Biochemist: The target is the VOC domain-containing protein from Sphingomonadales, and the binder is an antibody Fv. Structures and binding effects alike are computed, from modelled interfaces, and none has been measured. Residues are numbered sequentially along each chain, with H: for heavy and L: for light; residues without a prefix belong to the target.
Target sequence: MQVKGISWVGVGTDAFQPTLDFFTTVLGLETKIVDPRGVAMLTVGDGQILELFGPGTGGRALTSPPVIAFEVDDVCAAHAELIAKGVEVIGDIGTWNGFEWLYFRGPDDHIYAVKKTPPPGWEETA
Starting binder, the first parent sequence: VH: QVQLKQSGPGLVQPSQSLSITCTVSGFSLTSHRVHWVRQSPGKGLEWLGVIYLDGLTNYNTPFTSRLSINKDNSKSQVFFKMNSLQSNDTAIYYCARRETGLGTGFAYWGQGTLVTVSA VL: DILLTQSPVILSVSPGERVSFSCRASQSLSKNLHWYQQRTNGSPRLLIKYASTLESGIPSRFSGSGSGTDFTLSINSVESEDIADYYCQQNHNGKYTFGAGTKLELK

The two are predicted to dock like this:
């Protein structure tokens, strides 16, 4: 695989709304998606994403401590390469609205991810 | 020094639950994962599951519906529970620590707990 | 699942002899294979990790070799304390399987 950069950070928190408010009002981050069930996606810099996961959401347990994702062109190929190199992956490849991702454990047992971000405009179909 | 110490042997009646406590010393459950492995005459050594440093778990497929692994980091204890035991679940049950890194093995094992499921 | 086939089932040797234990995997593991000793009434004891790396505290008469699908554990001069069962184990992609074991006994 070829890593193109860090494109995403996942942050799990029990204090969802106060943390979202802090990111938007104190740090001035722009929300792209807010799901009232406790998920928010915020843009940072040149289109990188900070994703916030509250209680009861699928990402909450995986992203505490926060998780960085490495951008790749082909998550399926990255999946096969990680397995061939003895890396422990977590679950299956996730998909949503053109996004693809895969969590894995590093040698320190901490969680990391590889991700493919869809072309700009993805938020219009969310 | 690293030690894993298991609660003692058990006699379990069919359909009942098995509970084993693994008490660890010489390391923190916030820095190392703990695995469970059993050994039976019929199936030999068989991996059951793992609890990671972050509290997430992964179970071997045949056991996903009846196995639960939990822990208390402050007490240095890992709790193994398996429901609906049958006679072929008679085995010695071990907790073990896998070392950090890629492609590592189980360097530290508990003493084992003999579990007999009466027929 | 990745199957590990150990051979032979039983090795009968005299003290001082060289022995080798075979483990064959149903698919490539690279070097993600480990060897354990288990004495009667004992817990498994890690001997060799990552196909060939000797675990701390293990006597130098033990060695491991191989990669891919074919792996070997060797004892270059068997001692009476080596009488035990020997198992290989793989953990490719967080899946853990063990071989059925090879029993080492004295003639």
């Amino acid at each position: 695989m070829q890593v193109k950069g860090i494109s995403w950070v996942g942050v799990g928190t029990d204090a969802f709304q106060p943390t979202l408010d802090f990111f938007t009002t104190v740090l001035g981050l722009e929300t792209k998606i807010v799901d009232p069930r406790g998920v928010a996606m915020l843009t940072v810099g040149d289109g990188q994403i900070l994703e916030l996961f509250g209680p009861g959401t699928g990402g909450r347990a995986l992203t505490s401590p926060p998780v960085i994702a490495f951008e790749v062109d082909d998550v399926c190929a990255a999946h096969a390469e990680l397995i061939a190199k003895g890396v422990e992956v977590i679950g299956d490849i996730g998909t949503w609205n053109g996004f693809e991702w895969l969590y894995f454990r590093g040698p320190d047992d901490h969680i990391y991810a590889v991700k493919k971000t869809p072309p700009p405009g993805w938020e219009e179909t969310a | 020094q690293v030690q894993l110490k298991q609660s003692g042997p058990g006699l379990v009646q069919p359909s009942q639950s098995l509970s084993i406590t693994c008490t660890v010393s010489g390391f923190s459950l916030t820095s190392h994962r703990v695995h469970w492995v059993r050994q039976s005459p019929g199936k030999g050594l068989e991996w059951l599951g793992v609890i990671y440093l972050d509290g997430l778990t992964n179970y071997n497929t045949p056991f996903t519906s009846r196995l639960s692994i939990n822990k208390d980091n402050s007490k240095s204890q890992v709790f193994f529970k398996m429901n609906s035991l049958q006679s072929n679940d008679t085995a010695i049950y071990y907790c073990a620590r896998r070392e950090t890194g890629l492609g590592t093995g189980f360097a530290y094992w508990g003493q084992g707990t003999l579990v007999t499921v009466s027929a | 699942d990745i199957l590990l086939t150990q051979s032979p089932v039983i090795l009968s040797v005299s003290p001082g002899e060289r022995v080798s234990f075979s483990c064959r995997a149903s698919q490539s593991l690279s070097k993600n294979l480990h060897w354990y000793q288990q004495r009667t009434n004992g817990s498994p004891r890690l001997l060799i990790k990552y196909a060939s790396t000797l675990e701390s505290g293990i006597p130098s008469r033990f060695s491991g070799s191989g990669s891919g699908t074919d792996f070997t554990l060797s004892i270059n001069s068997v001692e009476s304390e080596d009488i035990a069962d020997y198992y290989c184990q793989q953990n490719h992609n967080g899946k853990y399987t063990f071989g059925a074991g090879t029993k080492l006994e004295l003639k």
Is the H:R33->K/H:Y52->M mutant a stronger binder? In the parent sequence, H:R33 in CDR-H1 forms salt bridges with E88 and D109, while H:Y52 in CDR-H2 hydrogen-bonds to E88 and packs against E88 and R105.

Structural biologist: No, it's predicted to be a much weaker binder, so the parent sequence stays. The model can't place the mutant reliably, so there are no new contacts to read. Lysine keeps the positive charge, but methionine has no hydroxyl to replace tyrosine's hydrogen bond to E88, which may be part of the loss. The two effects can't be separated here.

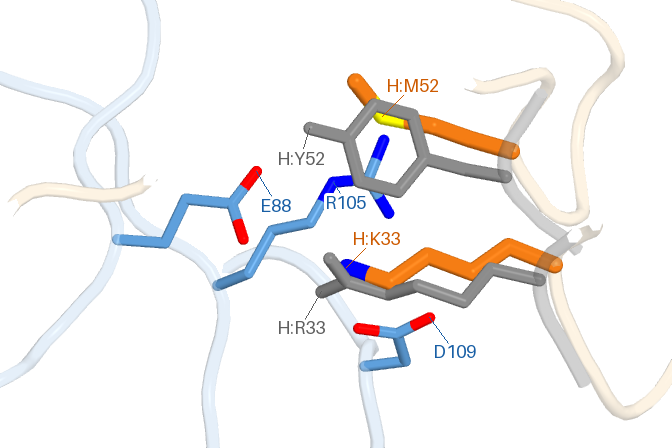
H:R33->K and H:Y52->M laid onto the earlier design's pose, with the old side chains in gray, the new ones in orange and target residues E88, R105 and D109 in blue. Throughout, dashed lines are the polar contacts of just the one model drawn; some don't hold up in repeat predictions, and the text doesn't count them.

Biochemist: Can you tell me, please, whether binding to the target gets worse or better with the H:L56->H/H:L102->V/L:N93->V mutant? H:L56 in CDR-H2 packs on A61, and H:L102 in CDR-H3 packs on P107. L:N93 in CDR-L3 packs on I83, and its side chain hydrogen-bonds to the backbone of V89.

Structural biologist: Worse, most likely, and by a large margin; the parent sequence is unchanged. Again the predicted pose is too uncertain to give contacts. One plausible contributor is L:N93->V, since valine's side chain can't form the hydrogen bond that asparagine makes. No single substitution can be blamed, though.

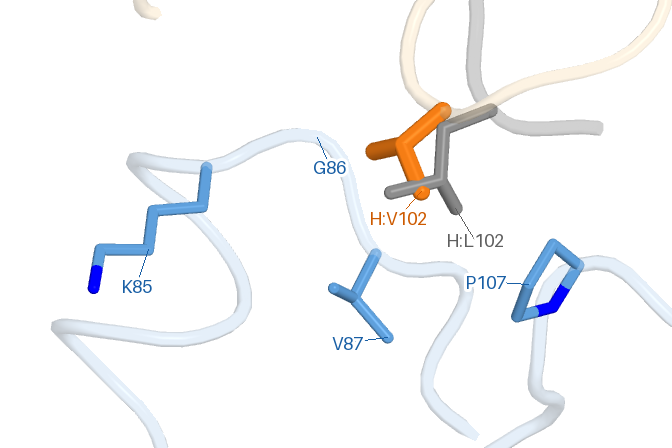
H:L102->V beside target residues K85, G86, V87 and P107.

Biochemist: Does H:L53->T/L:S30->N make this binder a better binder? H:L53 in CDR-H2 packs on D109. L:S30 in CDR-L1 has no steady contact with the target.

Structural biologist: Yes, it's predicted to be plainly better, and this mutant becomes the parent sequence. H:T53 still packs on D109 and now hydrogen-bonds to it, through its own backbone as well. H:Y52 also comes to pack on D109, while L:N30 only grazes A84 and K85. A likely reason is that a small polar threonine suits an acidic neighbour better than an oily leucine does, although the share owed to L:S30->N is unknown.

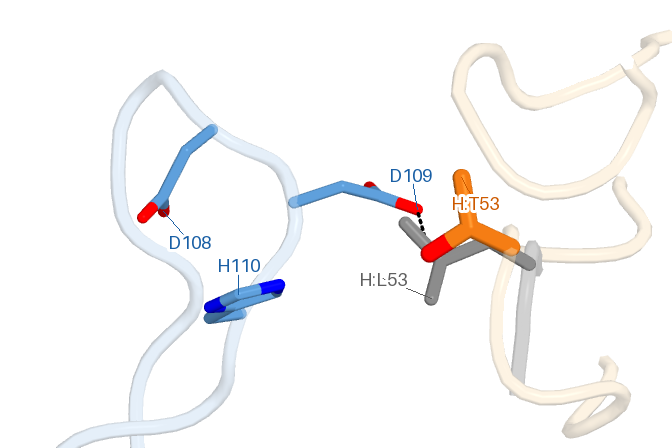
H:L53->T beside target residues D108, D109 and H110.

Biochemist: Before I put H:T100->K/H:G105->P/L:K95->R on the order sheet, tell me: does it hurt binding to the target? H:T100, in CDR-H3, touches P107 only lightly. H:G105, in the same loop, and L:K95 in CDR-L3 have no steady target contact.

Structural biologist: No, it's actually predicted to help, plainly, so all three substitutions are carried forward. Yet the new residues contact the target no more than the old ones did. The changes are at their neighbours: L:H92 moves its packing from I83 to G86, and L:N93 packs on G86 and hydrogen-bonds to the backbone of I83. Against that, H:R98 loses its salt bridge with E88. These contacts don't clearly explain the gain.

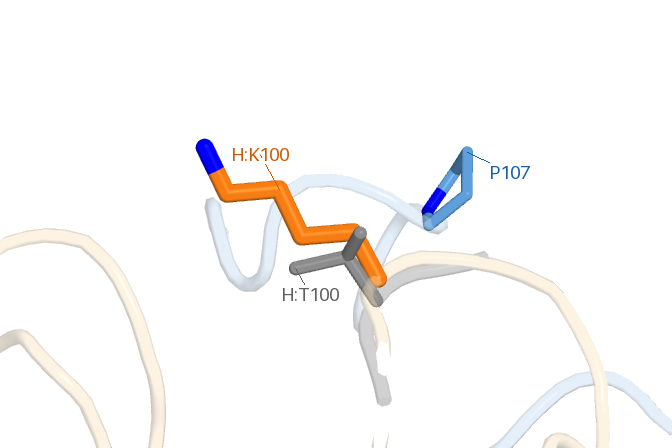
H:T100->K beside target residue P107.

Biochemist: If we swap in the H:R33->M/L:N93->D mutant, does the binder hold onto the target any differently? H:R33 has its salt bridges with E88 and D109 and also packs on D109. L:N93 packs on I83 and G86, and its side chain hydrogen-bonds to the backbone of I83 and V87.

Structural biologist: Yes, it's predicted to lose hold badly, and the parent sequence stays. No trustworthy pose comes out, so the new contacts are unknown. Methionine is uncharged and can't form salt bridges with the two acids, which probably contributes. What L:N93->D does by itself isn't shown.

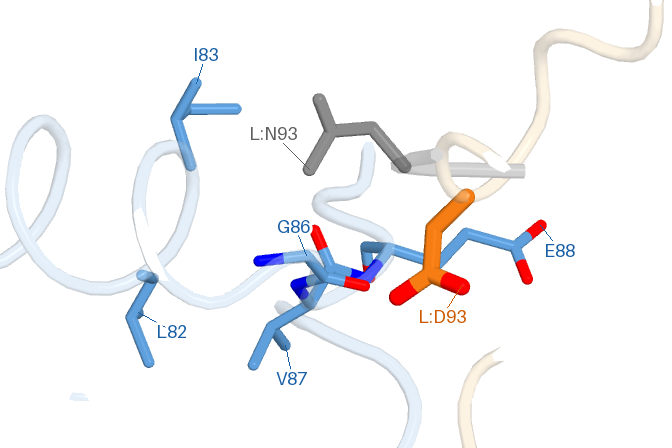
L:N93->D laid onto the earlier design's pose, beside target residues L82, I83, G86, V87 and E88.

Biochemist: Is binding impaired by H:R33->N/H:N58->R? The arginine at 33 has the same contacts as before, and H:N58 in CDR-H2 just brushes E88.

Structural biologist: Yes, severely impaired, according to the prediction, so neither substitution is kept. H:N33 still packs on D109 and hydrogen-bonds to it, but both salt bridges from position 33 are gone. H:R58 builds a new one with E88. Meanwhile H:Y52 no longer packs on D109, and H:T53 loses its hydrogen bonds there. It seems that a positive charge at 58 doesn't make up for losing the one at 33.

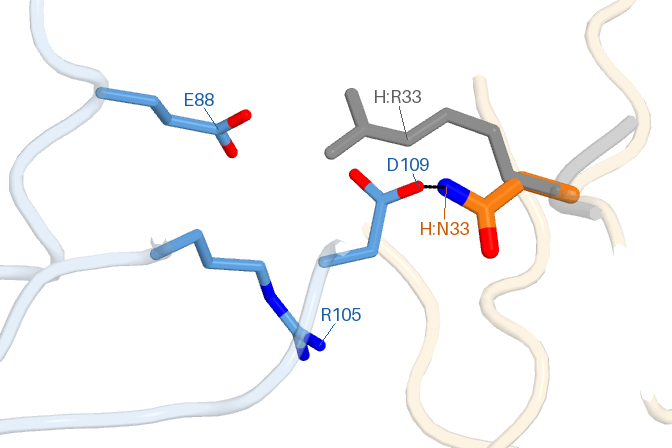
H:R33->N beside target residues E88, R105 and D109.

Biochemist: Is the H:G103->N/H:F106->L mutant a stronger binder? Both residues are in CDR-H3, and neither has a steady contact with the target.

Structural biologist: Yes, it's predicted to be plainly stronger, and it becomes the new parent sequence. The side chain of H:N103 hydrogen-bonds to the backbone of G86, whereas H:L106 still touches nothing steadily. L:N30, already in the parent sequence, now hydrogen-bonds through its side chain to the backbone of A84, though L:N93 stops packing on G86. The likely reason is that asparagine offers a polar side chain where glycine has none.

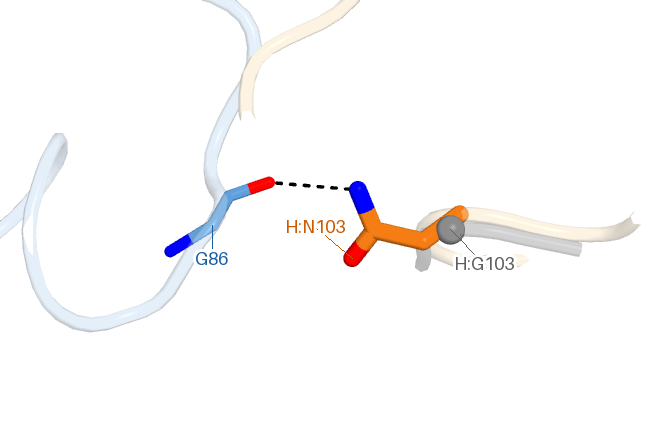
H:G103->N beside target residue G86.

Biochemist: Can you tell me, please, whether binding to the target gets worse or better with the H:G101->R/H:L102->E mutant? H:G101 shares a backbone-to-backbone hydrogen bond with P107, and H:L102 lightly touches K85, G86, V87 and P107.

Structural biologist: Worse, most likely, and by a lot; the parent sequence stands. H:R101 swaps the P107 bond for a side-chain hydrogen bond to the backbone of D108, and H:E102 only skims P107. Contacts elsewhere go too: H:R33 packing on D109, H:L56 packing on A61, and the H:N103 bond to G86. Two bulky or charged side chains in place of a glycine and a leucine probably disturb this close-fitting loop.

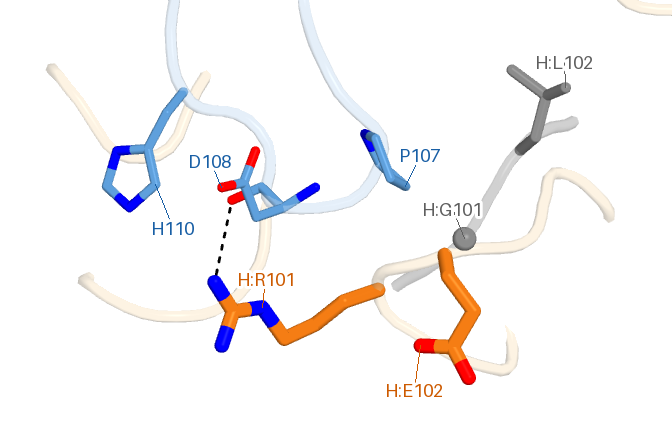
H:G101->R and H:L102->E in the new pose with the old binder laid onto it, beside target residues P107, D108 and H110.

Biochemist: Does H:R33->Y/H:Y52->W make this binder a better binder? H:R33 has its salt bridges with E88 and D109. H:Y52 hydrogen-bonds to E88 and packs on E88, R105 and D109.

Structural biologist: No, a much worse one by prediction, and the parent sequence is kept. The pose is unreliable, so the new contacts can't be described. Tyrosine at 33 has no positive charge to pair with the acids, a probable cost. Tryptophan keeps position 52 aromatic, but its separate effect is hidden.

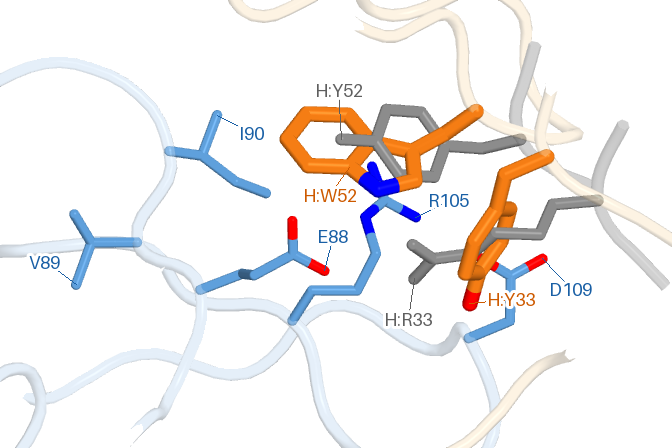
H:R33->Y and H:Y52->W beside target residues E88, V89, I90, R105 and D109.

Biochemist: Before I put H:R33->K/H:Y52->F on the order sheet, tell me: does it hurt binding to the target? This pair keeps the charge at 33 and the ring at 52, against the same parent contacts.

Structural biologist: Yes, binding is predicted to suffer greatly, so the parent sequence remains. H:K33 keeps its packing and salt bridge with D109 but loses the one with E88. H:F52 still packs on E88 and R105, without the hydrogen bond to E88 or the packing on D109. H:T53 loses all its D109 contacts as well. Phenylalanine lacks tyrosine's hydroxyl, so E88 is probably left poorly satisfied.

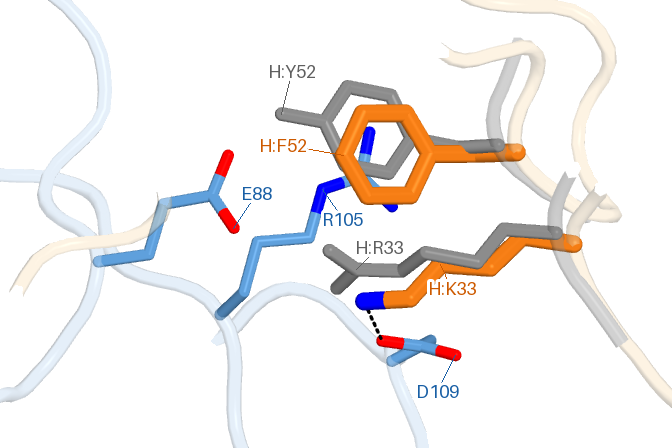
H:R33->K and H:Y52->F beside target residues E88, R105 and D109.

Biochemist: If we swap in the H:D54->E/L:N32->D/L:N93->W mutant, does the binder hold onto the target any differently? H:D54 in CDR-H2 has a salt bridge with R105, L:N32 in CDR-L1 brushes G86, and L:N93 packs on I83.

Structural biologist: Yes, it's predicted to lose much of its hold, and the parent sequence stays. Oddly, H:E54 keeps the salt bridge, and L:W93 packs on I83 and G86 and hydrogen-bonds to both. L:D32 merely brushes K85. The losses are a hydrogen bond from H:T53 to D109 and the one from L:H92 to the backbone of I83. Tryptophan's bulk may crowd L:H92, but the contacts don't settle it.

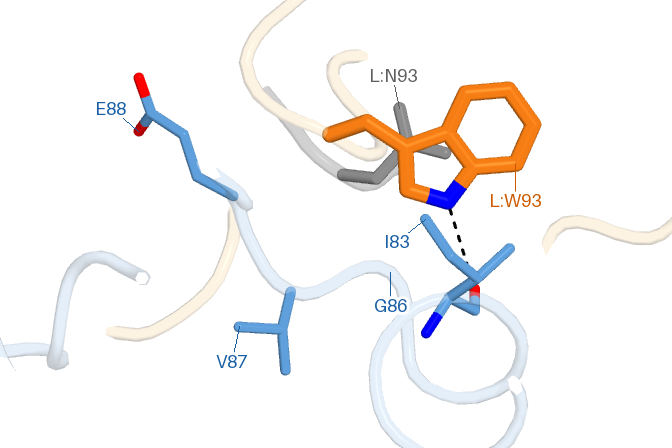
L:N93->W beside target residues I83, G86, V87 and E88.

Biochemist: Is binding impaired by H:N103->L/L:N93->S? H:N103 hydrogen-bonds to the backbone of G86, and L:N93 packs on I83.

Structural biologist: Yes, strongly impaired in the prediction; the parent sequence is unchanged. H:L103 packs on G86 but can't hydrogen-bond through its oily side chain, a likely part of the loss. L:S93 gains hydrogen bonds to the backbone of G86 and V87 but gives up its packing on I83. H:L56 also leaves A61, and L:N30 loses its bond to A84.

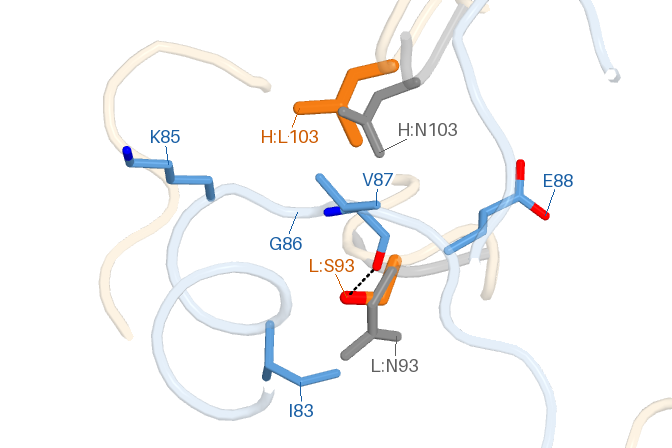
H:N103->L and L:N93->S beside target residues I83, K85, G86, V87 and E88.

Biochemist: Is the H:L56->Q/H:N103->Q mutant a stronger binder? H:L56 packs on A61, and H:N103 has its hydrogen bond to G86.

Structural biologist: No, it's predicted to be a far weaker binder, and the parent sequence stays. H:Q56 hydrogen-bonds to the backbone of A61 instead of packing on it, and H:Q103 only grazes K85 and G86. H:K100 gains packing on D108, but H:T53, L:N30 and L:H92 each lose a contact. Glutamine is amide-bearing like asparagine but longer, and that extra length may not suit position 103.

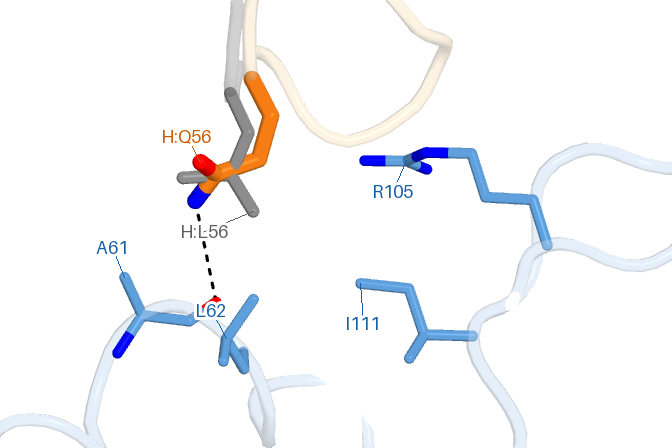
H:L56->Q beside target residues A61, L62, R105 and I111.

Biochemist: Can you tell me, please, whether binding to the target gets worse or better with the H:Y52->Q/H:G101->Q/H:L102->F mutant? H:Y52 contacts E88, R105 and D109, H:G101 has its backbone bond to P107, and H:L102 lies lightly over K85, G86, V87 and P107.

Structural biologist: Worse, most likely, and by a wide margin, so the parent sequence is retained. No dependable pose emerges. Glutamine has no aromatic ring to pack as tyrosine does, which may contribute, but the three effects can't be told apart.

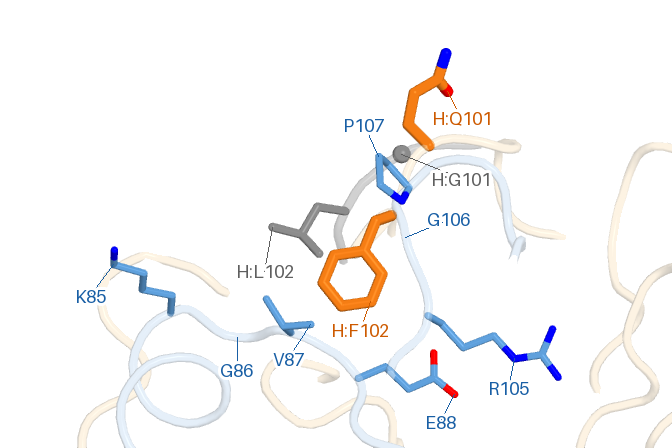
H:Y52->Q's companions H:G101->Q and H:L102->F laid onto the earlier design's pose, beside target residues K85, G86, V87, E88, R105, G106 and P107.

Biochemist: Which design is the overall best, then?

Structural biologist: The parent sequence that has stood since H:G103->N/H:F106->L. It is predicted to bind far better than the starting design, and also carries H:L53->T, L:S30->N, H:T100->K, H:G105->P and L:K95->R.
Final binder: VH: QVQLKQSGPGLVQPSQSLSITCTVSGFSLTSHRVHWVRQSPGKGLEWLGVIYTDGLTNYNTPFTSRLSINKDNSKSQVFFKMNSLQSNDTAIYYCARREKGLNTPLAYWGQGTLVTVSA VL: DILLTQSPVILSVSPGERVSFSCRASQSLNKNLHWYQQRTNGSPRLLIKYASTLESGIPSRFSGSGSGTDFTLSINSVESEDIADYYCQQNHNGRYTFGAGTKLELK

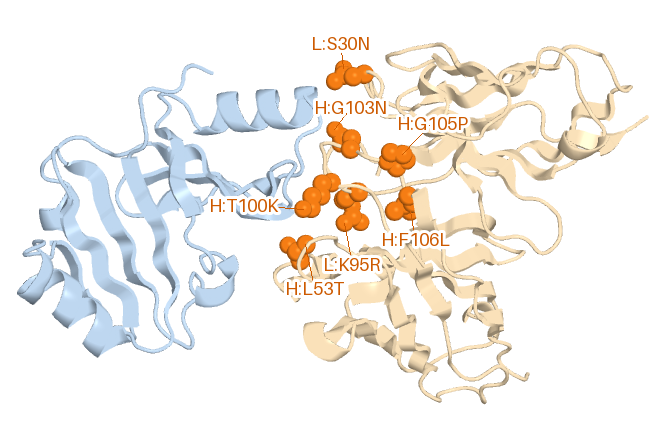
The whole final complex, with the target in pale blue, the binder in pale orange, and the side chains that differ from the start as orange spheres.

Biochemist: What does this target want from a binder?

Structural biologist: The predictions favor matching its charges first. Arginine at H:33 faces E88 and D109; lysine, methionine, asparagine and tyrosine all appear only in losing mutants, always alongside another substitution. Keep tyrosine at H:52, which combines a ring with a hydrogen bond to E88; methionine, tryptophan, phenylalanine and glutamine fare no better there. A small polar threonine at H:53 suits D109, and an acid at H:54 pairs with R105, with aspartate the safer choice.

Around A61, favor an oily leucine at H:56 over histidine or glutamine. In CDR-H3, keep glycine at H:101 for its backbone bond to P107, and leucine at H:102. Asparagine at H:103 reaches the backbone of G86, where leucine and glutamine don't.

On the light chain, polar side chains meet the exposed backbone: asparagine at L:30 for A84 and histidine at L:92 for I83, the latter never varied. Keep asparagine at L:93, since valine, aspartate, tryptophan and serine all sit in losing mutants. Avoid giving up the charge at H:33 or crowding the H:101 turn, and don't count new contacts as proof of gain: several losing mutants made some. Because most substitutions came in groups, these are leanings for each position, not isolated effects.